# Designing a nanobody against a DUF1488 protein

The target is a DUF1488 domain-containing protein from Gammaproteobacteria.

Target sequence: MGKHITFTGKNAWDATTNSMEFQVKIDGARTRCLISREALEDHFGADREKTVDQAFNDNRSEIERVATNIINKGLVNASGEYLIRSSNI

Starting nanobody, numbered sequentially along its chain: EVQLQASGGGLVQAGGSLRLSCAASRSILDVPSGGWYRQAPGKQRELVASIREDGQTFYPDSVKGRFAISRDNAENTVYLQMNSLKPEDTAVYYCNTRAWFSGQFWGQGTQVTVSS

All structures and outcomes here are computed rather than measured, so real binding may differ.

## CDR2 and CDR3 against the target's strands

The first variant, Glu53Asp/Arg98Asp, is predicted to bind far more weakly than the starting design, which remains the incumbent, or best design so far. Originally, binder Glu53 in CDR2 forms a salt bridge with target Arg30, while binder Arg98 in CDR3 pairs with target Asp14 and Glu81 and lies against target Arg32. The edits shorten one side chain and reverse the charge of the other. Repulsion from the target's acids is plausible, but the variant cannot be placed reliably, so its contacts are unknown.

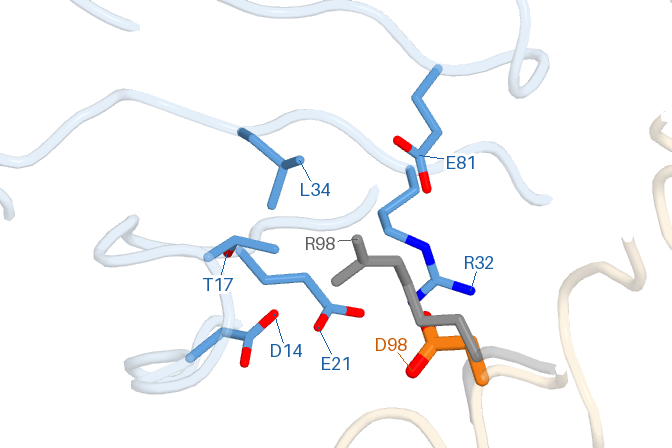
Arg98Asp overlaid on the earlier pose, with the old side chain gray, the new one orange and target residues, including Asp14, Arg32 and Glu81, blue. Throughout, dashed lines are the polar contacts of just the one model drawn; the description keeps to bonds found in a majority of the models.

Phe101Asn/Gly103Gln is predicted to be severely damaging. The ring of binder Phe101 rests on target Lys10, Asn11, Ala12 and Glu21, whereas binder Gly103 only grazes target Asp14. No dependable complex emerges. A small polar amide may be a poor substitute for the ring, although replacing a flexible glycine could also disturb CDR3.

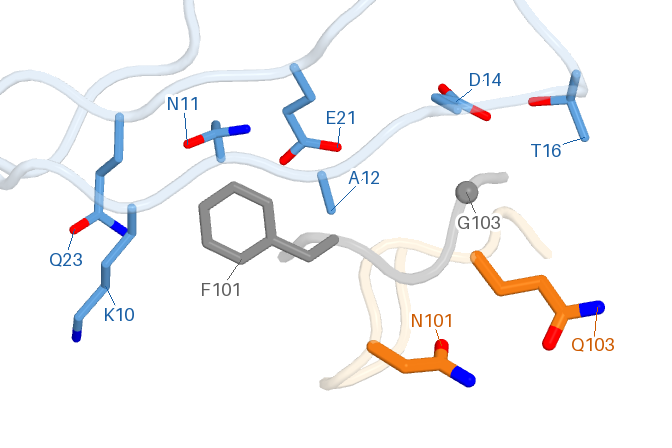
Phe101Asn/Gly103Gln overlaid on the earlier pose, near target Lys10, Asn11, Ala12, Asp14 and Glu21.

With Ser50Tyr/Phe101Val, predicted binding is much weaker. In the incumbent, binder Ser50 hydrogen-bonds to the backbone of target Ala78, in a loop where tyrosine may not fit. Valine keeps binder position 101 hydrophobic but lacks the ring's reach. The variant's position on the target is uncertain, and either edit could be responsible.

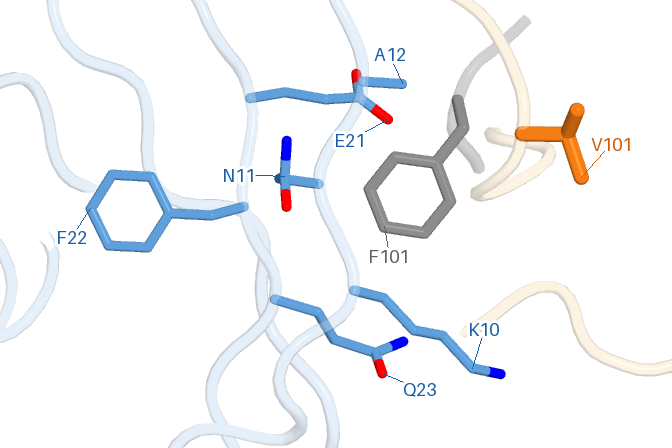
Phe101Val beside target Lys10 to Ala12 and Glu21 to Gln23.

## CDR1 at the edge of the interface

Asp30Asn/Pro32Ser is predicted to be advantageous and becomes the incumbent. Binder Asp30 has no lasting contact with the target, and binder Pro32 only brushes target Arg32. Neither replacement makes a steady contact, and binder Arg98 loses a backbone hydrogen bond to target Arg32. The contacts do not explain the gain, though removing a charge and a rigid proline may change how CDR1 settles.

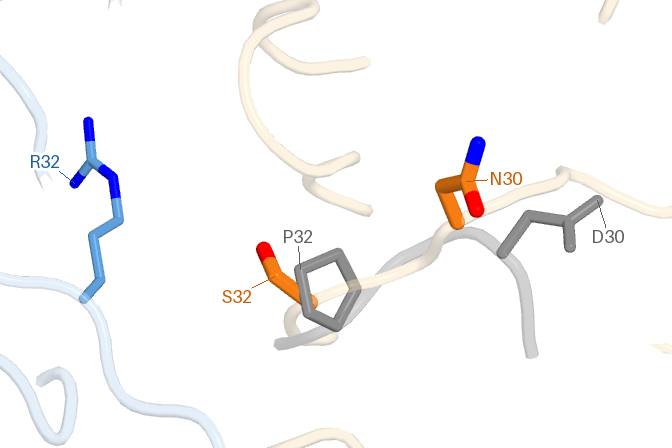
Asp30Asn/Pro32Ser, with target Arg32.

## Polar and aromatic contacts in CDR2 and CDR3

Made on this new background, Arg52Ile/Phe101Glu is predicted to be very damaging. Binder Arg52 hydrogen-bonds to target Thr31 and the backbone of target Gly80, which isoleucine only skims. Binder Glu101 gains a salt bridge with target Lys10 but gives up the ring's packing across the strands. An ion pair competing with water may be poor compensation for that broad contact, though the two edits are not separated here.

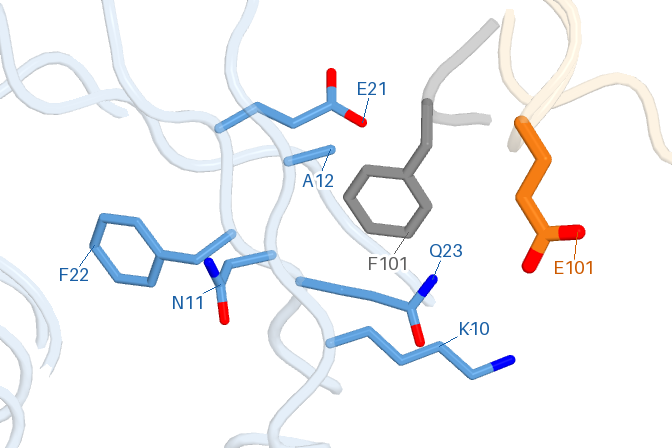
Phe101Glu among target Lys10, Asn11, Ala12 and Glu21.

The Glu53His/Tyr59Asn variant is predicted to bind more weakly. Binder His53 still lies against target Arg30 and hydrogen-bonds to its backbone, but the salt bridge is gone. Binder Asn59 loses tyrosine's faint touch on target Ala78, and binder Asp54 comes away from target Ala29. One reading is that the target's arginine prefers a negative partner to a largely neutral one.

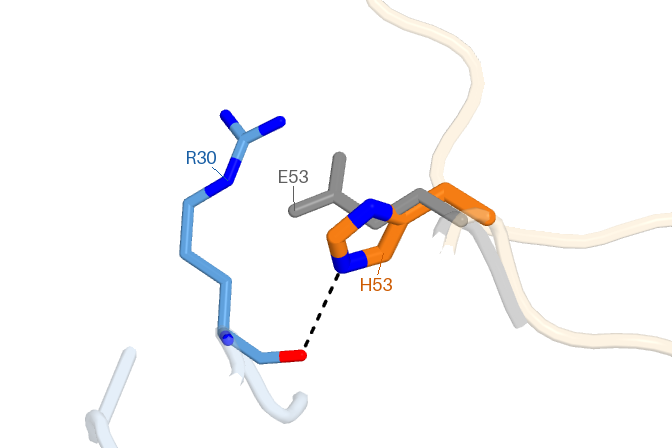
Glu53His next to target Arg30.

For Arg98Tyr/Phe101Val, the prediction is far weaker binding. The edits remove both the positive charge that pairs with target Asp14 and the ring that covers target Lys10 to Ala12. No reliable binding mode is found, suggesting that an aromatic residue elsewhere in CDR3 does not make up for these losses.

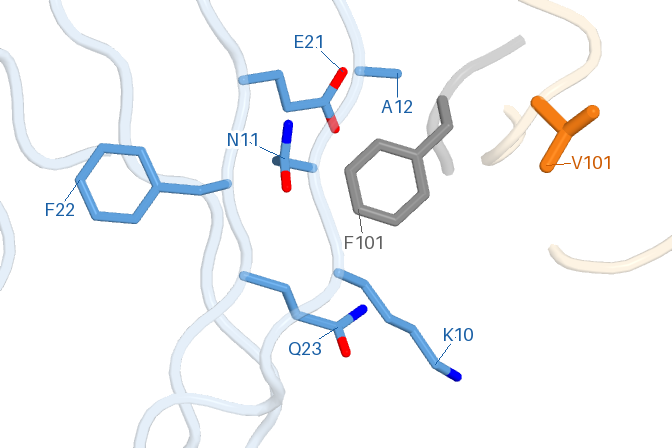
Phe101Val overlaid on the earlier pose, facing target Lys10 to Ala12 and Glu21 to Gln23.

Phe58Leu/Phe101Trp is predicted to be highly damaging. Binder Trp101 keeps phenylalanine's partners and extends to target Phe22 and Gln23. In CDR2, however, binder Phe58 spans target Val76, Ala78 and Gly80, and leucine retains only Ala78. Binder Arg52 also loses its hold on target Gly80. The cost may come from a looser grip on this loop or an awkward fit of tryptophan, since wider contact need not be better contact.

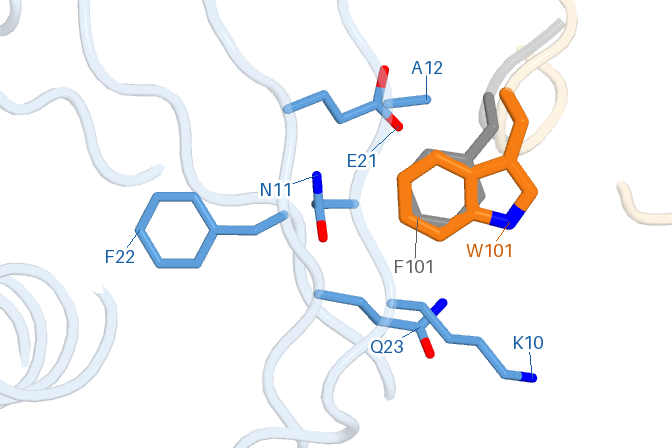
Phe101Trp with target Lys10 to Ala12 and Glu21 to Gln23.

## Around the target's loops

Tyr59Leu/Gln104Asn is predicted to bind much more weakly. Binder Tyr59 and Gln104 make only glancing contact with target Ala78 and Thr16, respectively, and their replacements make none that lasts. Elsewhere, binder Leu47, Arg52 and Phe58 lose packing against target Ser79, Gly80 and Val76, respectively. The damage may therefore be indirect, with peripheral residues helping to position those that meet the target.

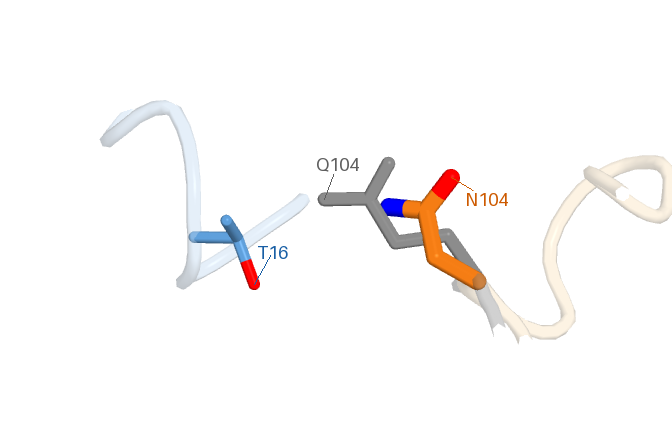
Gln104Asn near target Thr16.

Gly34Lys/Arg52Leu is predicted to bind more tightly, and both edits are carried forward. Binder position 34 has no steady target contact before or after. Binder Leu52 gives up arginine's hydrogen bonds and only skims target Ser79 and Gly80, while binder Ser50 gains a hydrogen bond to the backbone of Ser79. The loop may sit better this way, but the contacts give no clear answer: binder Phe58 also leaves target Ala78, and binder Arg98 loses its salt bridge with target Asp14.

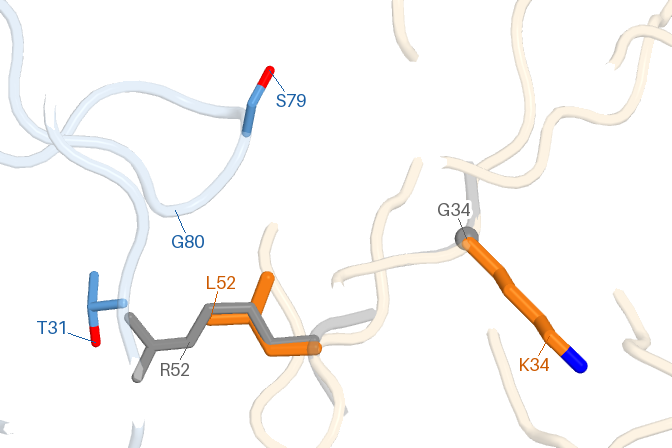
Gly34Lys/Arg52Leu, with target Thr31, Ser79 and Gly80.

## The Arg30 to Arg32 strand and the Val76 to Gly80 loop of the target

Against the new incumbent, Phe58Tyr/Trp100Tyr is predicted to be damaging. Binder Trp100 lies across target Gln23, Arg30, Thr31 and Arg32. The smaller tyrosine adds a hydrogen bond to the Arg30 backbone but no longer covers Thr31. Binder Tyr58 loses packing with target Ser79, and binder Ser50 loses its bond to that residue. The added hydroxyls apparently do not repay the lost fit.

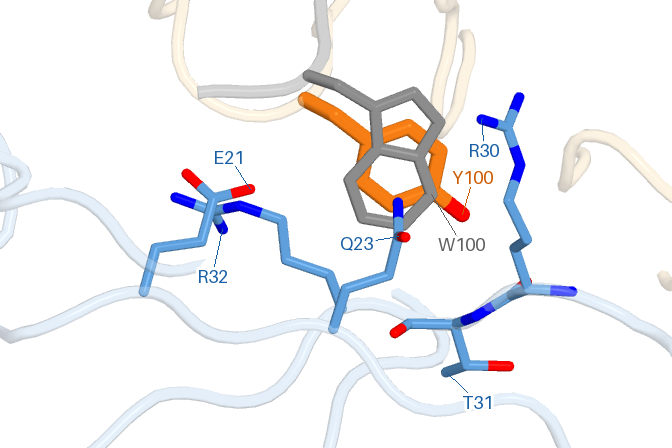
Trp100Tyr against target Gln23, Arg30, Thr31 and Arg32.

Far weaker binding is predicted for Ser50Tyr/Arg98Tyr. In the incumbent, binder Ser50 sits against target Ser79 and bonds to its backbone, while binder Arg98 rests on target Arg32 despite their like charges. As in the earlier variants containing either tyrosine, no trustworthy complex is obtained. Bulky, rigid rings may suit neither site, but neither edit is tested alone.

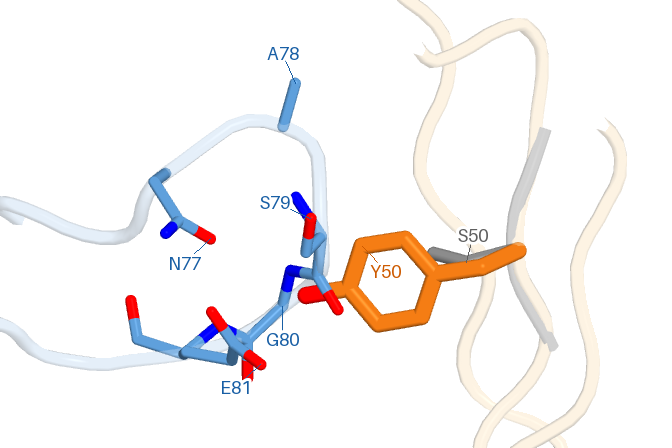
Ser50Tyr overlaid on the earlier pose, beside target Asn77 to Glu81.

Arg98Gln/Trp100His is predicted to bind more weakly. Binder Gln98 preserves the packing against target Arg32 and removes the like charge. Binder His100 hydrogen-bonds to target Gln23 and stays on target Arg30 and Thr31, but no longer reaches Arg32. Meanwhile, the hydrogen bond from binder Ser50 shifts from target Ser79 to Ala78. Both smaller rings tried at binder position 100 cover less of the strands, suggesting that tryptophan's broad face matters.

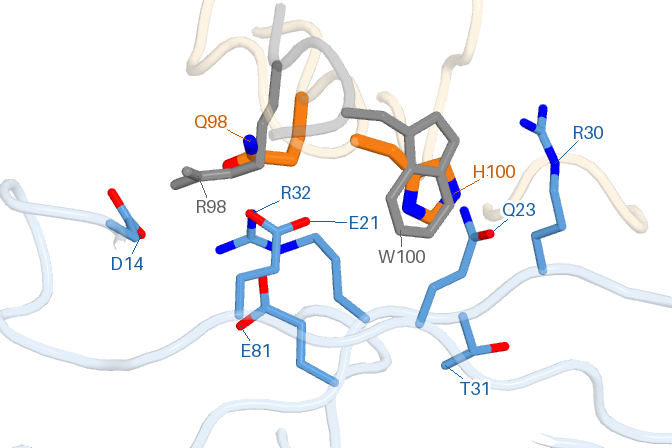
Arg98Gln/Trp100His, with target Asp14, Gln23, Arg30, Thr31 and Arg32.

The pair Phe58Trp/Gln104Tyr is predicted to be damaging. Binder Trp58 adds target Ala78 to phenylalanine's partners, and binder Tyr104 lies against target Asp14 and Thr16, hydrogen-bonding to the aspartate. Yet binder Leu47 and Asp54 lose their packing with target Ala78 and Ala29, and binder Ser50 loses its bond to target Ser79. The larger side chains may win their contacts by displacing others.

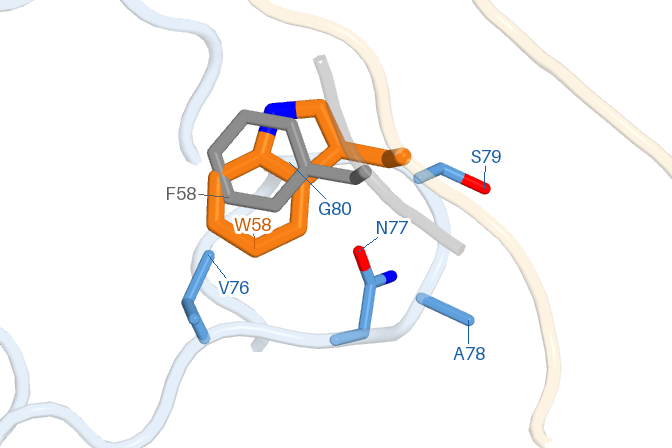
Phe58Trp along target Val76 to Gly80.

With Tyr59Asn/Phe101Tyr, the nanobody is predicted to bind far more weakly. The first edit removes a ring that just reaches target Ala78, and the second adds a hydroxyl to the ring on target Lys10, Asn11, Ala12 and Glu21. The new contacts cannot be determined. Tyr59Asn appeared earlier in a less damaging pair, which casts suspicion on the hydroxyl, although the background and partner edit differ.

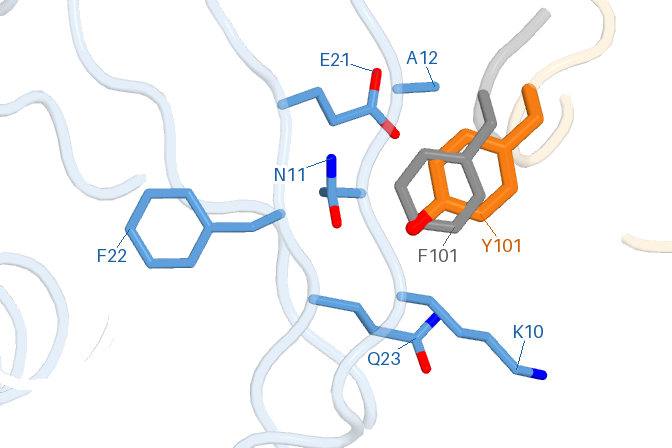
Phe101Tyr near target Lys10, Asn11, Ala12 and Glu21.

Ser50Arg/Phe58Arg is predicted to be damaging. Binder Arg50 still touches target Ser79 but lacks serine's hydrogen bond to its backbone. Binder Arg58 keeps target Val76 and Gly80 while losing Ser79, and binder Leu47 comes off target Ala78. This stretch of loop is uncharged, so it probably offers little reward for long, positive side chains.

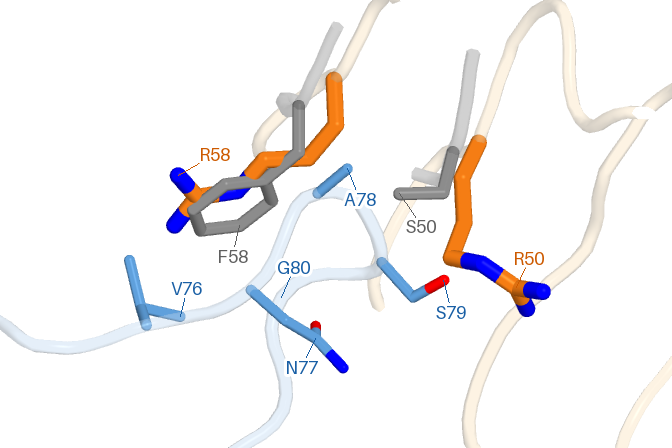
Ser50Arg/Phe58Arg beside target Val76 to Gly80.

## CDR1 and CDR3 beside the contact residues

Leu29Ser/Ala99Leu is predicted to be advantageous, and the variant becomes the incumbent. Neither binder position holds a steady target contact before or after, so direct contacts do not account for the gain. Serine makes CDR1 more polar, and leucine adds bulk between binder Arg98 and Trp100. An effect on loop shape is possible, but neither edit can be credited separately.

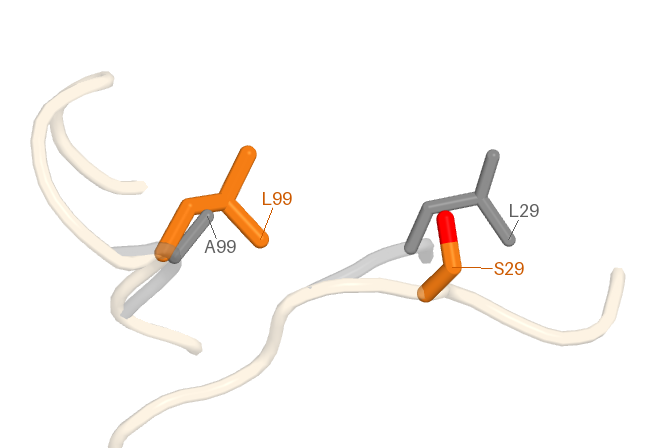
Leu29Ser/Ala99Leu, with no target residue near enough to be drawn.

## Binder Phe58 together with CDR3

Phe58Tyr/Phe101Ile is predicted to bind much more weakly than this incumbent. Binder Phe58 meets target Val76, Ser79 and Gly80, and binder Phe101 now covers target Lys10 to Ala12 and Glu21 to Gln23. The variant has no well-defined placement. As with valine, a branched aliphatic side chain may be unable to replace the flat ring at 101, though Tyr58 could share the blame.

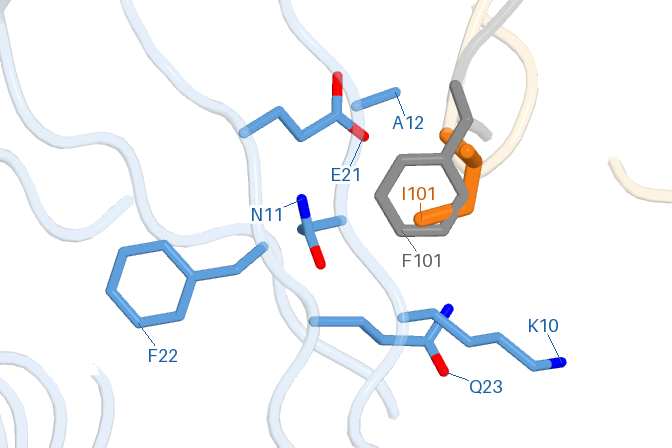
Phe101Ile facing target Lys10 to Ala12 and Glu21 to Gln23.

Phe58Leu/Arg98Ala is predicted to be severely damaging. Binder Leu58 rests only on target Ala78, abandoning Val76, Ser79 and Gly80, while binder Ala98 scarcely reaches target Arg32. Binder Ser50 also loses its bond to target Ser79. Alanine removes the like charge beside Arg32, but the lost packing at the two sites seems to outweigh any relief.

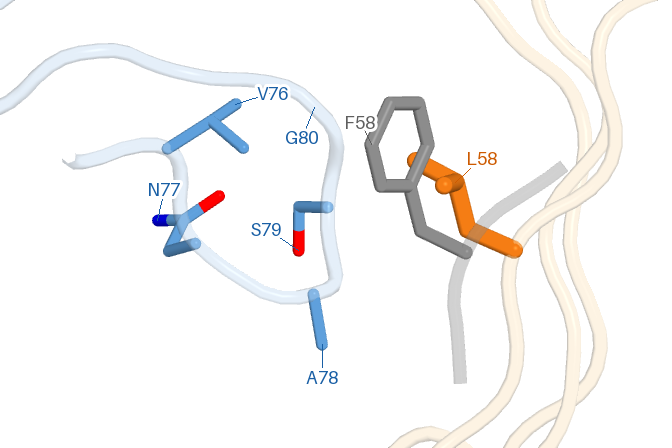
Phe58Leu along target Val76 to Gly80.

## The interface as a whole

The best design carries Leu29Ser/Asp30Asn/Pro32Ser/Gly34Lys/Arg52Leu/Ala99Leu. It is predicted to bind far more tightly than the starting nanobody, and its interface is modelled with confidence.

Final sequence: EVQLQASGGGLVQAGGSLRLSCAASRSISNVSSKGWYRQAPGKQRELVASILEDGQTFYPDSVKGRFAISRDNAENTVYLQMNSLKPEDTAVYYCNTRLWFSGQFWGQGTQVTVSS

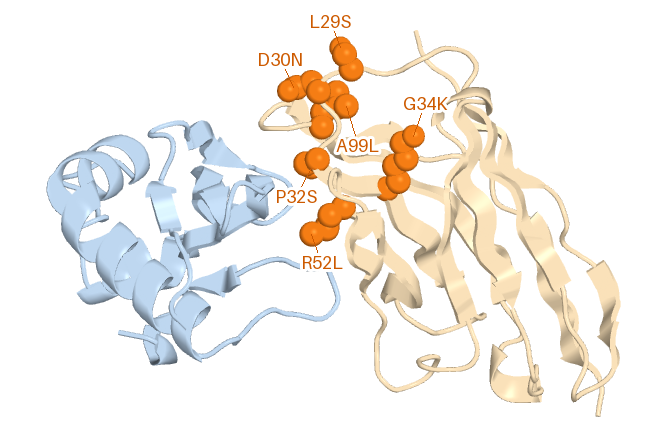
The final complex, with the target pale blue, the binder pale orange and side chains that differ from the start as orange spheres.

The predictions favor a binder that lays aromatic rings across the target's strands: Phe101 on target Lys10 to Ala12 and Glu21 to Gln23, and Trp100 on target Gln23 and Arg30 to Arg32. Beside them, a long side chain at binder position 98, here arginine, lies along target Arg32. Binder Glu53 supplies a negative partner for target Arg30, and binder Asp54 rests on target Ala29.

At the target's Val76 to Gly80 loop, they favor a small hydrogen-bonding serine at binder position 50 and phenylalanine at 58, supported by nonpolar packing from framework Leu47 and Pro60. Because the edits all come in pairs, these individual preferences are inferences.

The predicted gains come from leaving those residues intact while editing around them, in CDR1 and at binder positions 52 and 99. Light contact does not make a position safe, however, as every variant altering binder Tyr59 or Gln104 fares worse. Above all, the predictions favor avoiding bulk at binder position 50, a short or aromatic side chain at 98, and replacement of the rings at 58, 100 and 101, even by other aromatic residues.